The target is an ester cyclase from Pseudomonadota.

Target sequence: MSTAELATRLQTERQAVETLYRAFSENNPDLVDSVLAADWDDIPLAPGQGQGPEGIKPIIRSLADAFPDVRIVIHDMVQAPGQVAVRAEITGTHLGELFGIAATGKQVSFRLHEFHALENGRVVTTWHMEDWFGLFLQLGQFPQA

Starting binder: MDDKEIFEKKFEYNEKLIEENGLDKNYRFLTEMLGYLREIFDEMKDNEEFLKKIISEIEFLEKQIKFIIESR

The two are predicted to dock like this:
């Protein structure tokens, strides 16, 4: 792969991942259709989440219901051909029910770390790790087991 | 010790830390996150920058485990 071809691939792949996060921050779930593979594998699936791009759309809406001002802020991105690692921060105000916890009104910020595999300019796998424990400490409550 | 060996040692250490402190049932997410990190490691360990990020994440998880232990 030439240096120019590599630079173009990395730009395309960066834009795909950025568009995925923009779908969350804008509460615009349909943005995922251009950047997720049809067989996209989201690891782990949330309770009740369906497979693929259609499965994440209710999750995007639910997050916006809980945090209407939600933002995913990218702090660092590392790339190789077909691979992206992202260190990010999810911010918002807890104004709707989340994990059975009623709105607290608290401003929160918690860590998000994601690793993406890409093929043909689309994300085919995402491993995502939210600091949910840190969120629940900020809310002063933990979900019931 | 290379970064792959560092990950393997940290993985084993944290597995034992969870088990020895009985966290596997009440804090199941800890074991799940270790499992995901193993999957990511198997997929991406040959890229040194990614491996460093994977190690950073298991170190963050270790801090959470220790915080939970110390807070009981």
């Amino acid at each position: 792969m030439s240096t120019a071809e590599l630079a173009t691939r990395l730009q395309t792949e960066r834009q795909a991942v950025e568009t995925l996060y923009r779908a969350f921050s804008e509460n615009n779930p349909d943005l995922v259709d251009s950047v997720l593979a049809a067989d996209w594998d989201d690891i782990p699936l949330a309770p009740g989440q369906g497979q693929g791009p259609e499965g994440i759309k209710p999750i995007i809406r639910s997050l916006a219901d809980a945090f209407p001002d939600v933002r995913i802020v990218i702090h660092d991105m590392v790339q190789a051909p077909g691979q992206v690692a992202v260190r990010a921060e999810i911010t918002g105000t807890h104004l709707g029910e989340l994990f059975g916890i009623a709105a607290t009104g608290k401003q929160v910020s918690f860590r998000l770390h994601e690793f993406h595999a890409l093929e043909n300019g689309r994300v085919v796998t995402t491993w995502h790790m939210e600091d949910w424990f840190g969120l629940f400490l900020q809310l002063g409550q933990f979900p019931q087991a | 010790m290379d970064d792959k060996e560092i990950f393997e040692k940290k993985f084993e250490y944290n597995e034992k830390l969870i088990e020895e402190n009985g966290l596997d049932k009440n804090y199941r997410f800890l074991t799940e996150m270790l499992g995901y990190l193993r999957e990511i490691f198997d997929e991406m360990k040959d890229n040194e920058e990614f491996l460093k990020k994977i190690i950073s994440e298991i170190e963050f998880l270790e801090k959470q485990i220790k915080f939970i232990i110390e807070s009981r």

All structures and binding effects described here are computed, and however believable, they remain unmeasured predictions.

## Mutant 1: positions 37, 39, 40 and 44

Leu37Phe+Glu39Tyr+Ile40Val+Met44Ala is predicted to weaken binding sharply, leaving no reliable bound model. The starting design remains the baseline. These residues on the binder's second helix cover target strand residues Gln83, Phe115, Trp127 and Met129, with Glu39 hydrogen-bonding to Trp127. Shrinking positions 40 and 44 may leave this largely nonpolar surface underfilled, though no single mutation can be blamed.

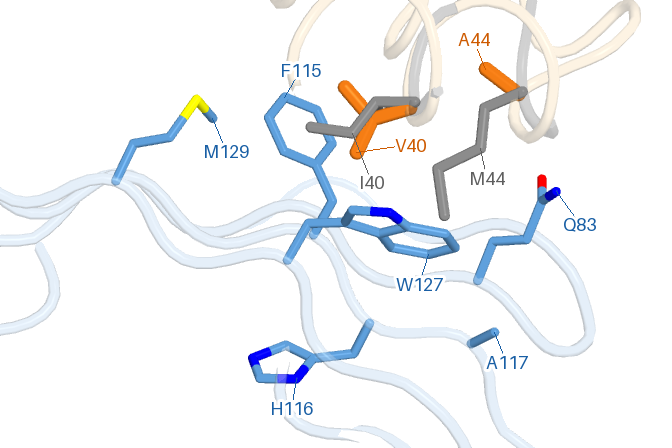
Ile40Val and Met44Ala overlaid on the baseline pose, with old side chains gray, new ones orange and target residues, including Phe115, Trp127 and Met129, blue. Only one of the repeated predictions is pictured each time, with dashes for its possible hydrogen bonds; some don't hold up in repeat predictions, and the text doesn't count them.

## Mutant 2: positions 39, 44, 53 and 60

A large loss of binding is predicted for Glu39Arg+Met44Tyr+Lys53Phe+Phe60Gln, which cannot be placed convincingly on the target. On the baseline's third helix, Lys53 forms a salt bridge with target Asp76, and Phe60 lies against target Arg111 and Asp131. The mutant gives up that charge pair and that ring while also altering the residues facing target Trp127, so the cause is unclear.

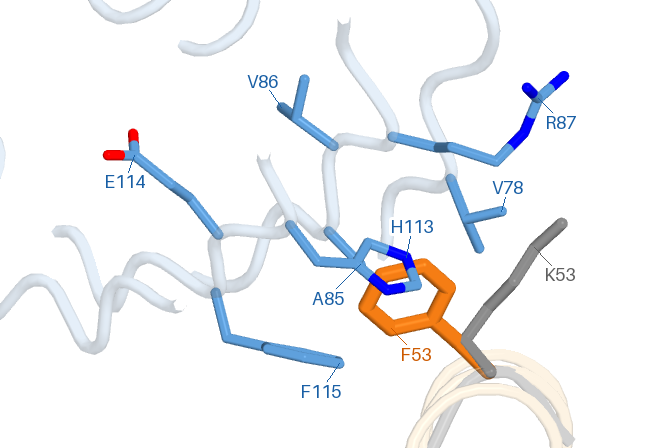
Lys53Phe overlaid on the baseline pose, near target Val78, Ala85, Arg87 and Phe115.

## Mutant 3: positions 27, 37, 60 and 67

Tyr27Leu+Leu37Arg+Phe60Tyr+Phe67Gln is predicted to weaken binding. Binder Arg37 still reaches target Met129, and Tyr60 adds a hydrogen bond to target Asp131. However, Gln67 loses phenylalanine's contacts with target helix residues Phe133 and Leu137. Binder Phe29 also leaves Phe133, and the faint contact from loop position 27 disappears. Uncovering this hydrophobic patch probably costs more than the hydrogen bond returns.

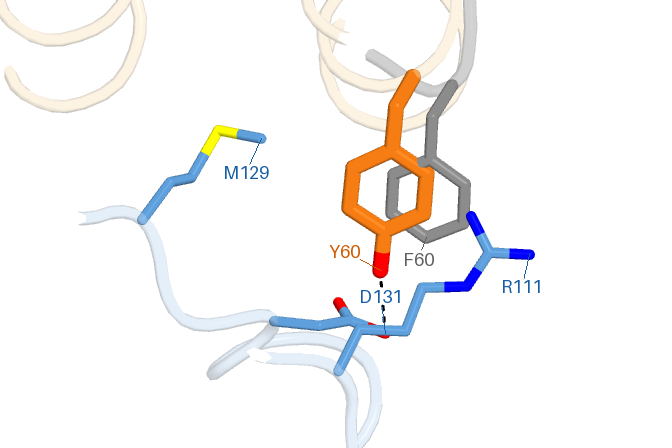
Phe60Tyr with target Arg111, Met129 and Asp131.

## Mutant 4: positions 47, 50, 60 and 68

With Asn47Tyr+Phe50Leu+Phe60Met+Ile68Met, predicted binding falls steeply and the complex becomes uncertain. In the baseline, binder loop residue Asn47 grazes target Ala80 and Gln83, Phe50 spreads over the target strands around Val78 and Ala85, and Ile68 meets target Phe133. The replacements keep much of the nonpolar character, so shape may matter, but their effects cannot be separated.

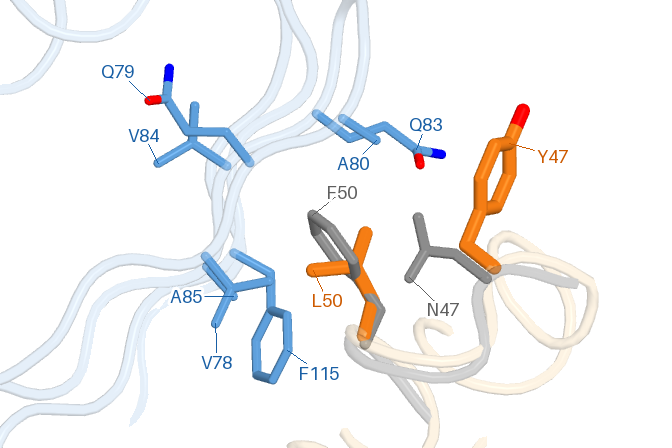
Phe50Leu and Asn47Tyr overlaid on the baseline pose, beside target Val78, Ala80, Gln83 and Ala85.

## Mutant 5: serine at 60

Phe60Ser alone is predicted to weaken binding greatly, and no dependable pose emerges. The binder's ring normally rests against target Arg111 and Asp131. Serine is polar like those neighbors, but probably too small to replace the broad surface that an aromatic ring offers an arginine.

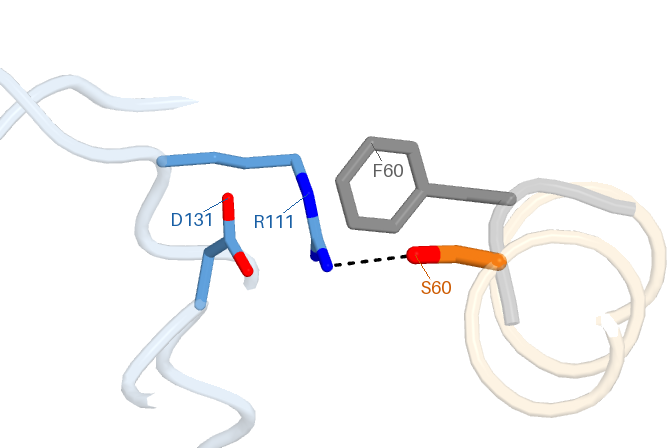
Phe60Ser beside target Arg111 and Asp131.

## Mutant 6: glutamate at 60

Phe60Glu is also expected to weaken binding severely, with no trustworthy bound structure. Glutamate could in principle pair with target Arg111, but it removes the ring and brings negative charge near target Asp131. A nearby opposite charge seems insufficient to make up for the lost packing.

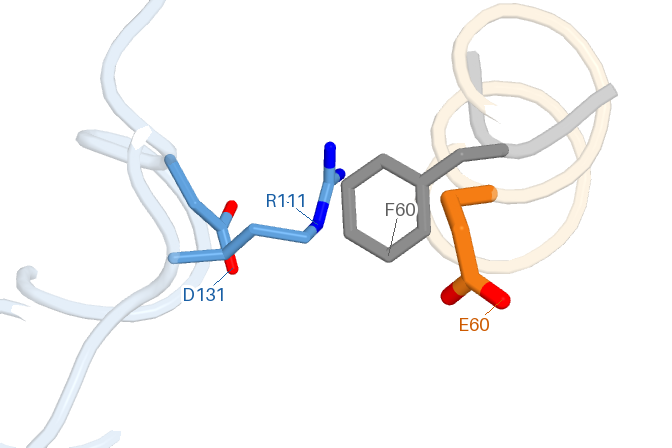
Phe60Glu next to target Arg111 and Asp131.

## Mutant 7: tryptophan at 60

Phe60Trp is predicted to leave binding essentially unchanged, so the baseline keeps phenylalanine. Tryptophan preserves the contacts with target Arg111 and Asp131, although binder Gln64 loses its hydrogen bond to Asp131. Compared with serine and glutamate, this suggests that the site needs an aromatic face, with no net benefit from a larger one.

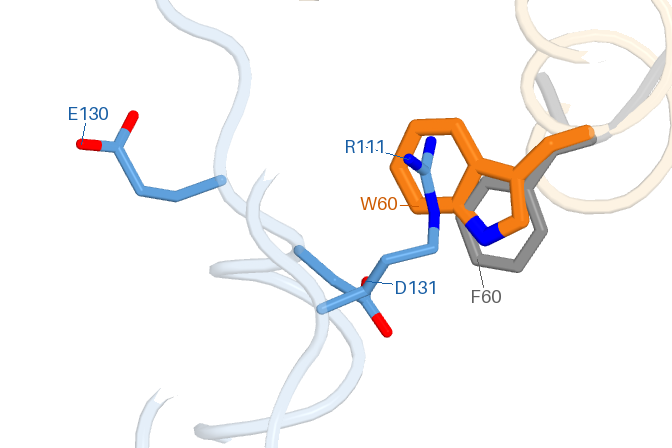
Phe60Trp with target Arg111, Glu130 and Asp131.

## Mutant 8: aspartate at 57

Predicted binding weakens drastically with Glu57Asp, and the binder's placement becomes unreliable. Glu57, on the third helix, forms a salt bridge with target Arg111, hydrogen-bonds to His113 and touches Met129. Aspartate keeps the charge but is one methylene shorter, so it probably cannot reach the same partners from this helix.

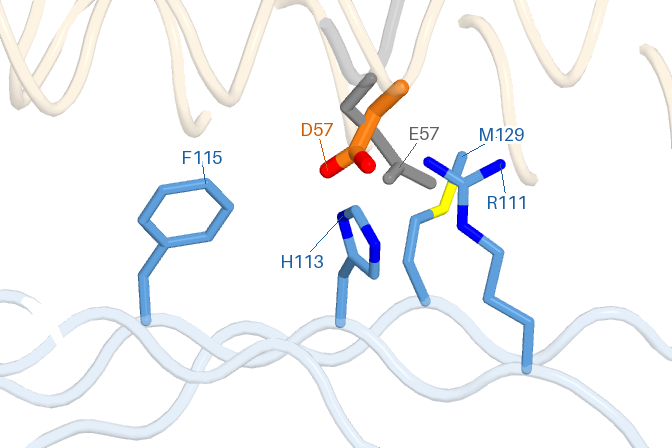
Glu57Asp among target Arg111, His113, Phe115 and Met129.

## Mutant 9: positions 39, 50, 57 and 60

Glu39Asp+Phe50Leu+Glu57Leu+Phe60Gln is predicted to weaken binding markedly, with no clear bound arrangement. Leucine at 57 cannot reproduce the polar bonds to target Arg111 and His113, and glutamine at 60 lacks the ring. Either could plausibly account for the loss, so this mutant says little about binder Asp39 or Leu50.

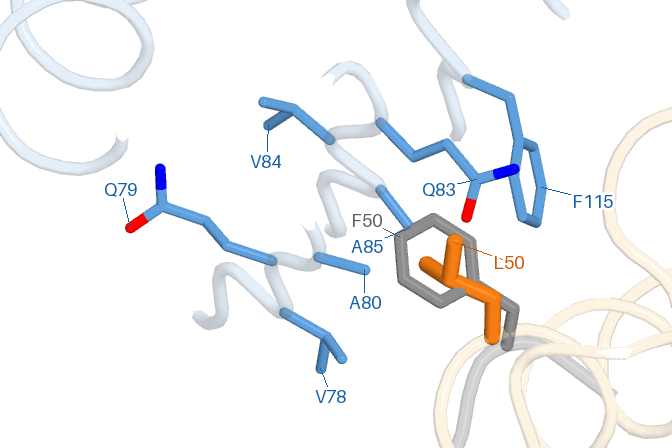
Phe50Leu near target Val78, Ala80, Gln83 and Ala85.

## Mutant 10: positions 29, 36, 47 and 67

Much weaker binding is predicted for Phe29Lys+Tyr36Phe+Asn47Ile+Phe67Leu, again without a credible complex. Binder Phe29 and Phe67 both contact target Phe133 in the baseline, while Tyr36 lies against target Ile43 and Pro44. Losing both rings around Phe133, one to a charged residue, is a likely contributor, though the other mutations may share responsibility.

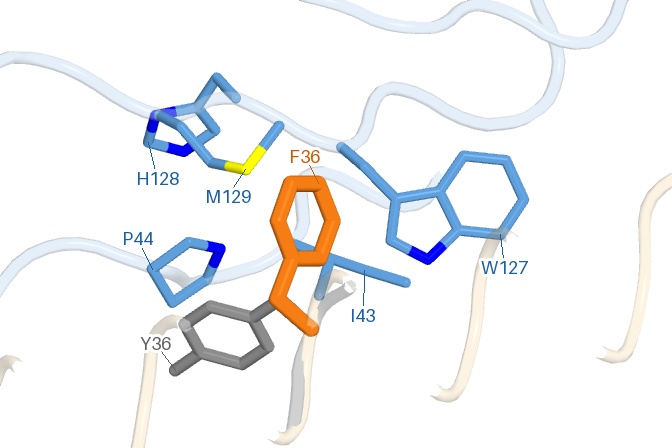
Tyr36Phe overlaid on the baseline pose, near target Ile43, Pro44 and Trp127.

## Mutant 11: positions 40, 57, 60 and 68

Ile40Leu+Glu57Phe+Phe60Tyr+Ile68Phe is expected to weaken binding heavily, and its pose is unresolved. Position 60 stays aromatic, but binder Phe57 puts a bulky, uncharged ring where glutamate bonds to target Arg111 and His113. That mismatch may dominate, although the reshaped side chains facing target Phe115 and Phe133 could also contribute.

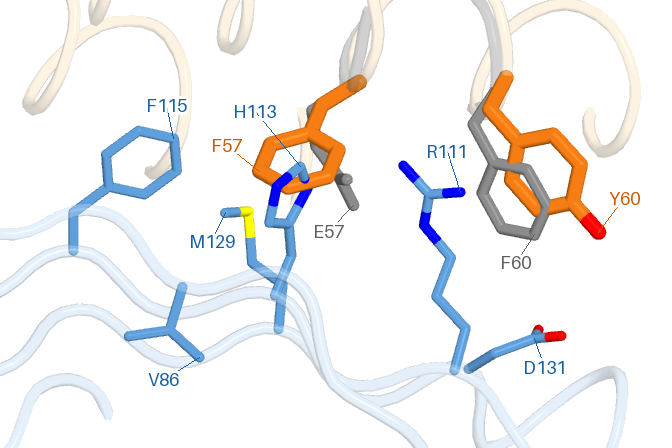
Glu57Phe and Phe60Tyr overlaid on the baseline pose, by target Arg111, His113, Met129 and Asp131.

## Mutant 12: isoleucine at 50

Phe50Ile is predicted to strengthen binding substantially and becomes the new baseline. Phenylalanine, early in the binder's third helix, touches target Val78, Gln79, Ala80, Gln83, Val84 and Ala85. Isoleucine has a narrower footprint, keeping Gln83 and Ala85 and adding Phe115.

Its neighbors gain contacts too: binder Met44 with target Ala117, Asn47 with Ala80, and Lys53 with Ala85. The compact, branched side chain may let both helices settle closer to the target's strands. Leucine appears here only alongside other mutations, so whether it could do the same is unknown.

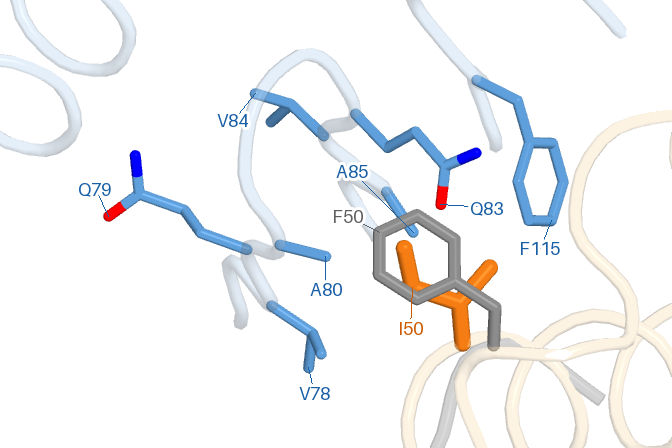
Phe50Ile with target Val78, Gln83, Ala85 and Phe115.

## Mutant 13: leucine at 44

Against this new baseline, Met44Leu is predicted to weaken binding considerably and is dropped. Binder Met44 extends to target Gln83, Phe115, His116, Ala117 and Trp127, whereas leucine retains only Gln83 and Phe115. Both are hydrophobic, so leucine's shorter, branched shape probably leaves part of the site empty.

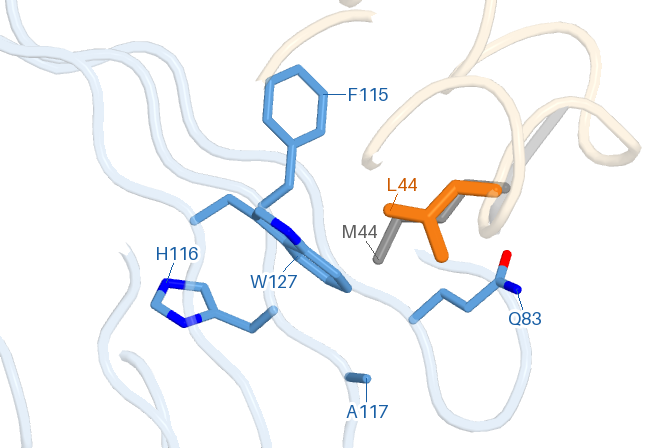
Met44Leu among target Gln83, Phe115, His116, Ala117 and Trp127.

## Mutant 14: positions 43, 44, 53 and 66

Glu43Lys+Met44Phe+Lys53Val+Lys66Asp is predicted to strengthen binding, and all four mutations join Ile50 in the baseline. Binder Lys43 stays against target Trp127 and adds a hydrogen bond to Gln83 involving the backbone. Phe44 retains the contacts with target His116 and Trp127 that leucine loses, though not the one with Ala117.

Binder Val53 gives up the salt bridge to target Asp76 and the contact with Val78, keeps Ala85 and Phe115, and gains Arg87. Position 66 has no persistent target contact before or after. Snugger nonpolar packing may outweigh the lost charge pair, but the gain belongs to the combination.

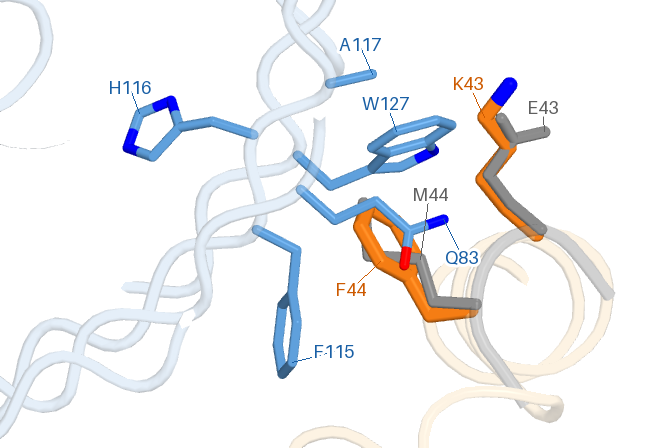
Met44Phe and Glu43Lys with target Gln83, Phe115, His116 and Trp127.

## Mutant 15: positions 37, 39, 53 and 57

For Leu37Phe+Glu39Arg+Val53Ala+Glu57Lys, binding is predicted to weaken dramatically, with no well-defined complex, so the baseline stands. Binder Lys57 replaces the salt bridge to target Arg111 with likely repulsion. Ala53 also offers less surface to target Ala85 and Phe115, and the residues facing target Trp127 and Met129 change. The charge reversal at 57 is a strong suspect, but is not tested alone.

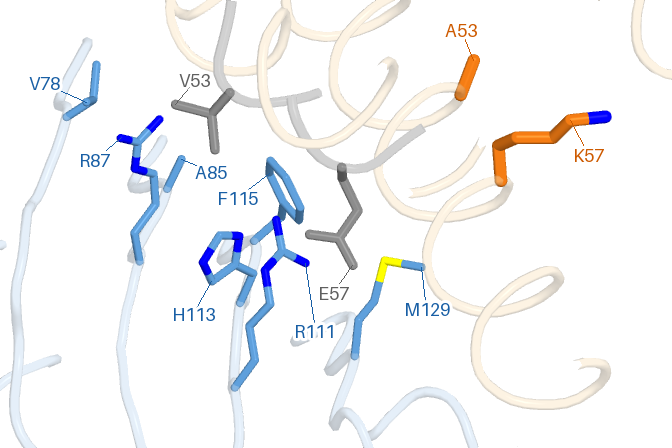
Glu57Lys and Val53Ala overlaid on the baseline pose, near target Ala85, Arg111, His113 and Phe115.

## Mutant 16: leucine at 29

Phe29Leu is predicted to weaken binding by a wide margin and is not kept. Phe29, on the binder's second helix, touches target Phe133, while leucine makes no lasting target contact. Binder Ile40 regains a contact with target Met129, apparently without compensating. The ring's reach or its aromatic pairing seems to matter beyond hydrophobicity alone.

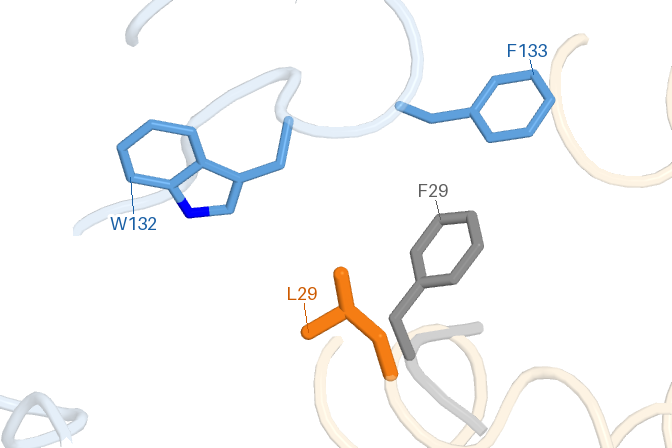
Phe29Leu near target Trp132 and Phe133.

## What the predictions favor

The best design is mutant 14, which carries Glu43Lys+Met44Phe+Phe50Ile+Lys53Val+Lys66Asp. It is predicted to bind far more strongly than the starting design, with a confidently modelled interface.

Final binder: MDDKEIFEKKFEYNEKLIEENGLDKNYRFLTEMLGYLREIFDKFKDNEEILKVIISEIEFLEKQIDFIIESR

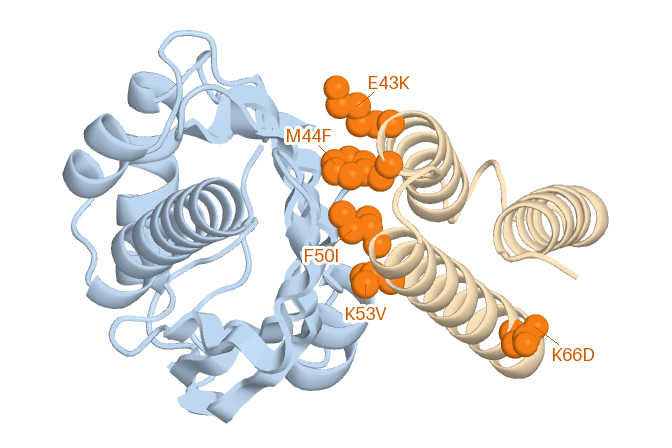
The final complex, with the target pale blue, the binder pale orange and side chains that differ from the start as orange spheres.

Over the target's strands around Gln83, Ala85, Phe115 and Trp127, the predictions favor well-fitted nonpolar side chains. Binder position 50 does better with isoleucine than phenylalanine, while position 44 needs the reach of methionine or phenylalanine. Lys43 and Val53 are supported only as part of a combination. The binder's Met33, Tyr36, Leu37, Glu39, Ile40 and Ile54 complete this surface and its edge, though none is tested alone.

Around target Arg111, His113 and Asp131, the predictions favor a full-length glutamate at binder position 57 and an aromatic ring at 60, with Gln64 hydrogen-bonding alongside. At target Phe133 and Leu137, they favor hydrophobic cover from binder Phe29, Phe67 and Ile68, with the clearest evidence for Phe29.

The changes to avoid are shortening or reversing the acid at 57, placing a small polar or acidic residue at 60, and using leucine at 29 or 44. Even a substitution that preserves charge or hydrophobicity can sharply weaken predicted binding when its length or shape no longer fits.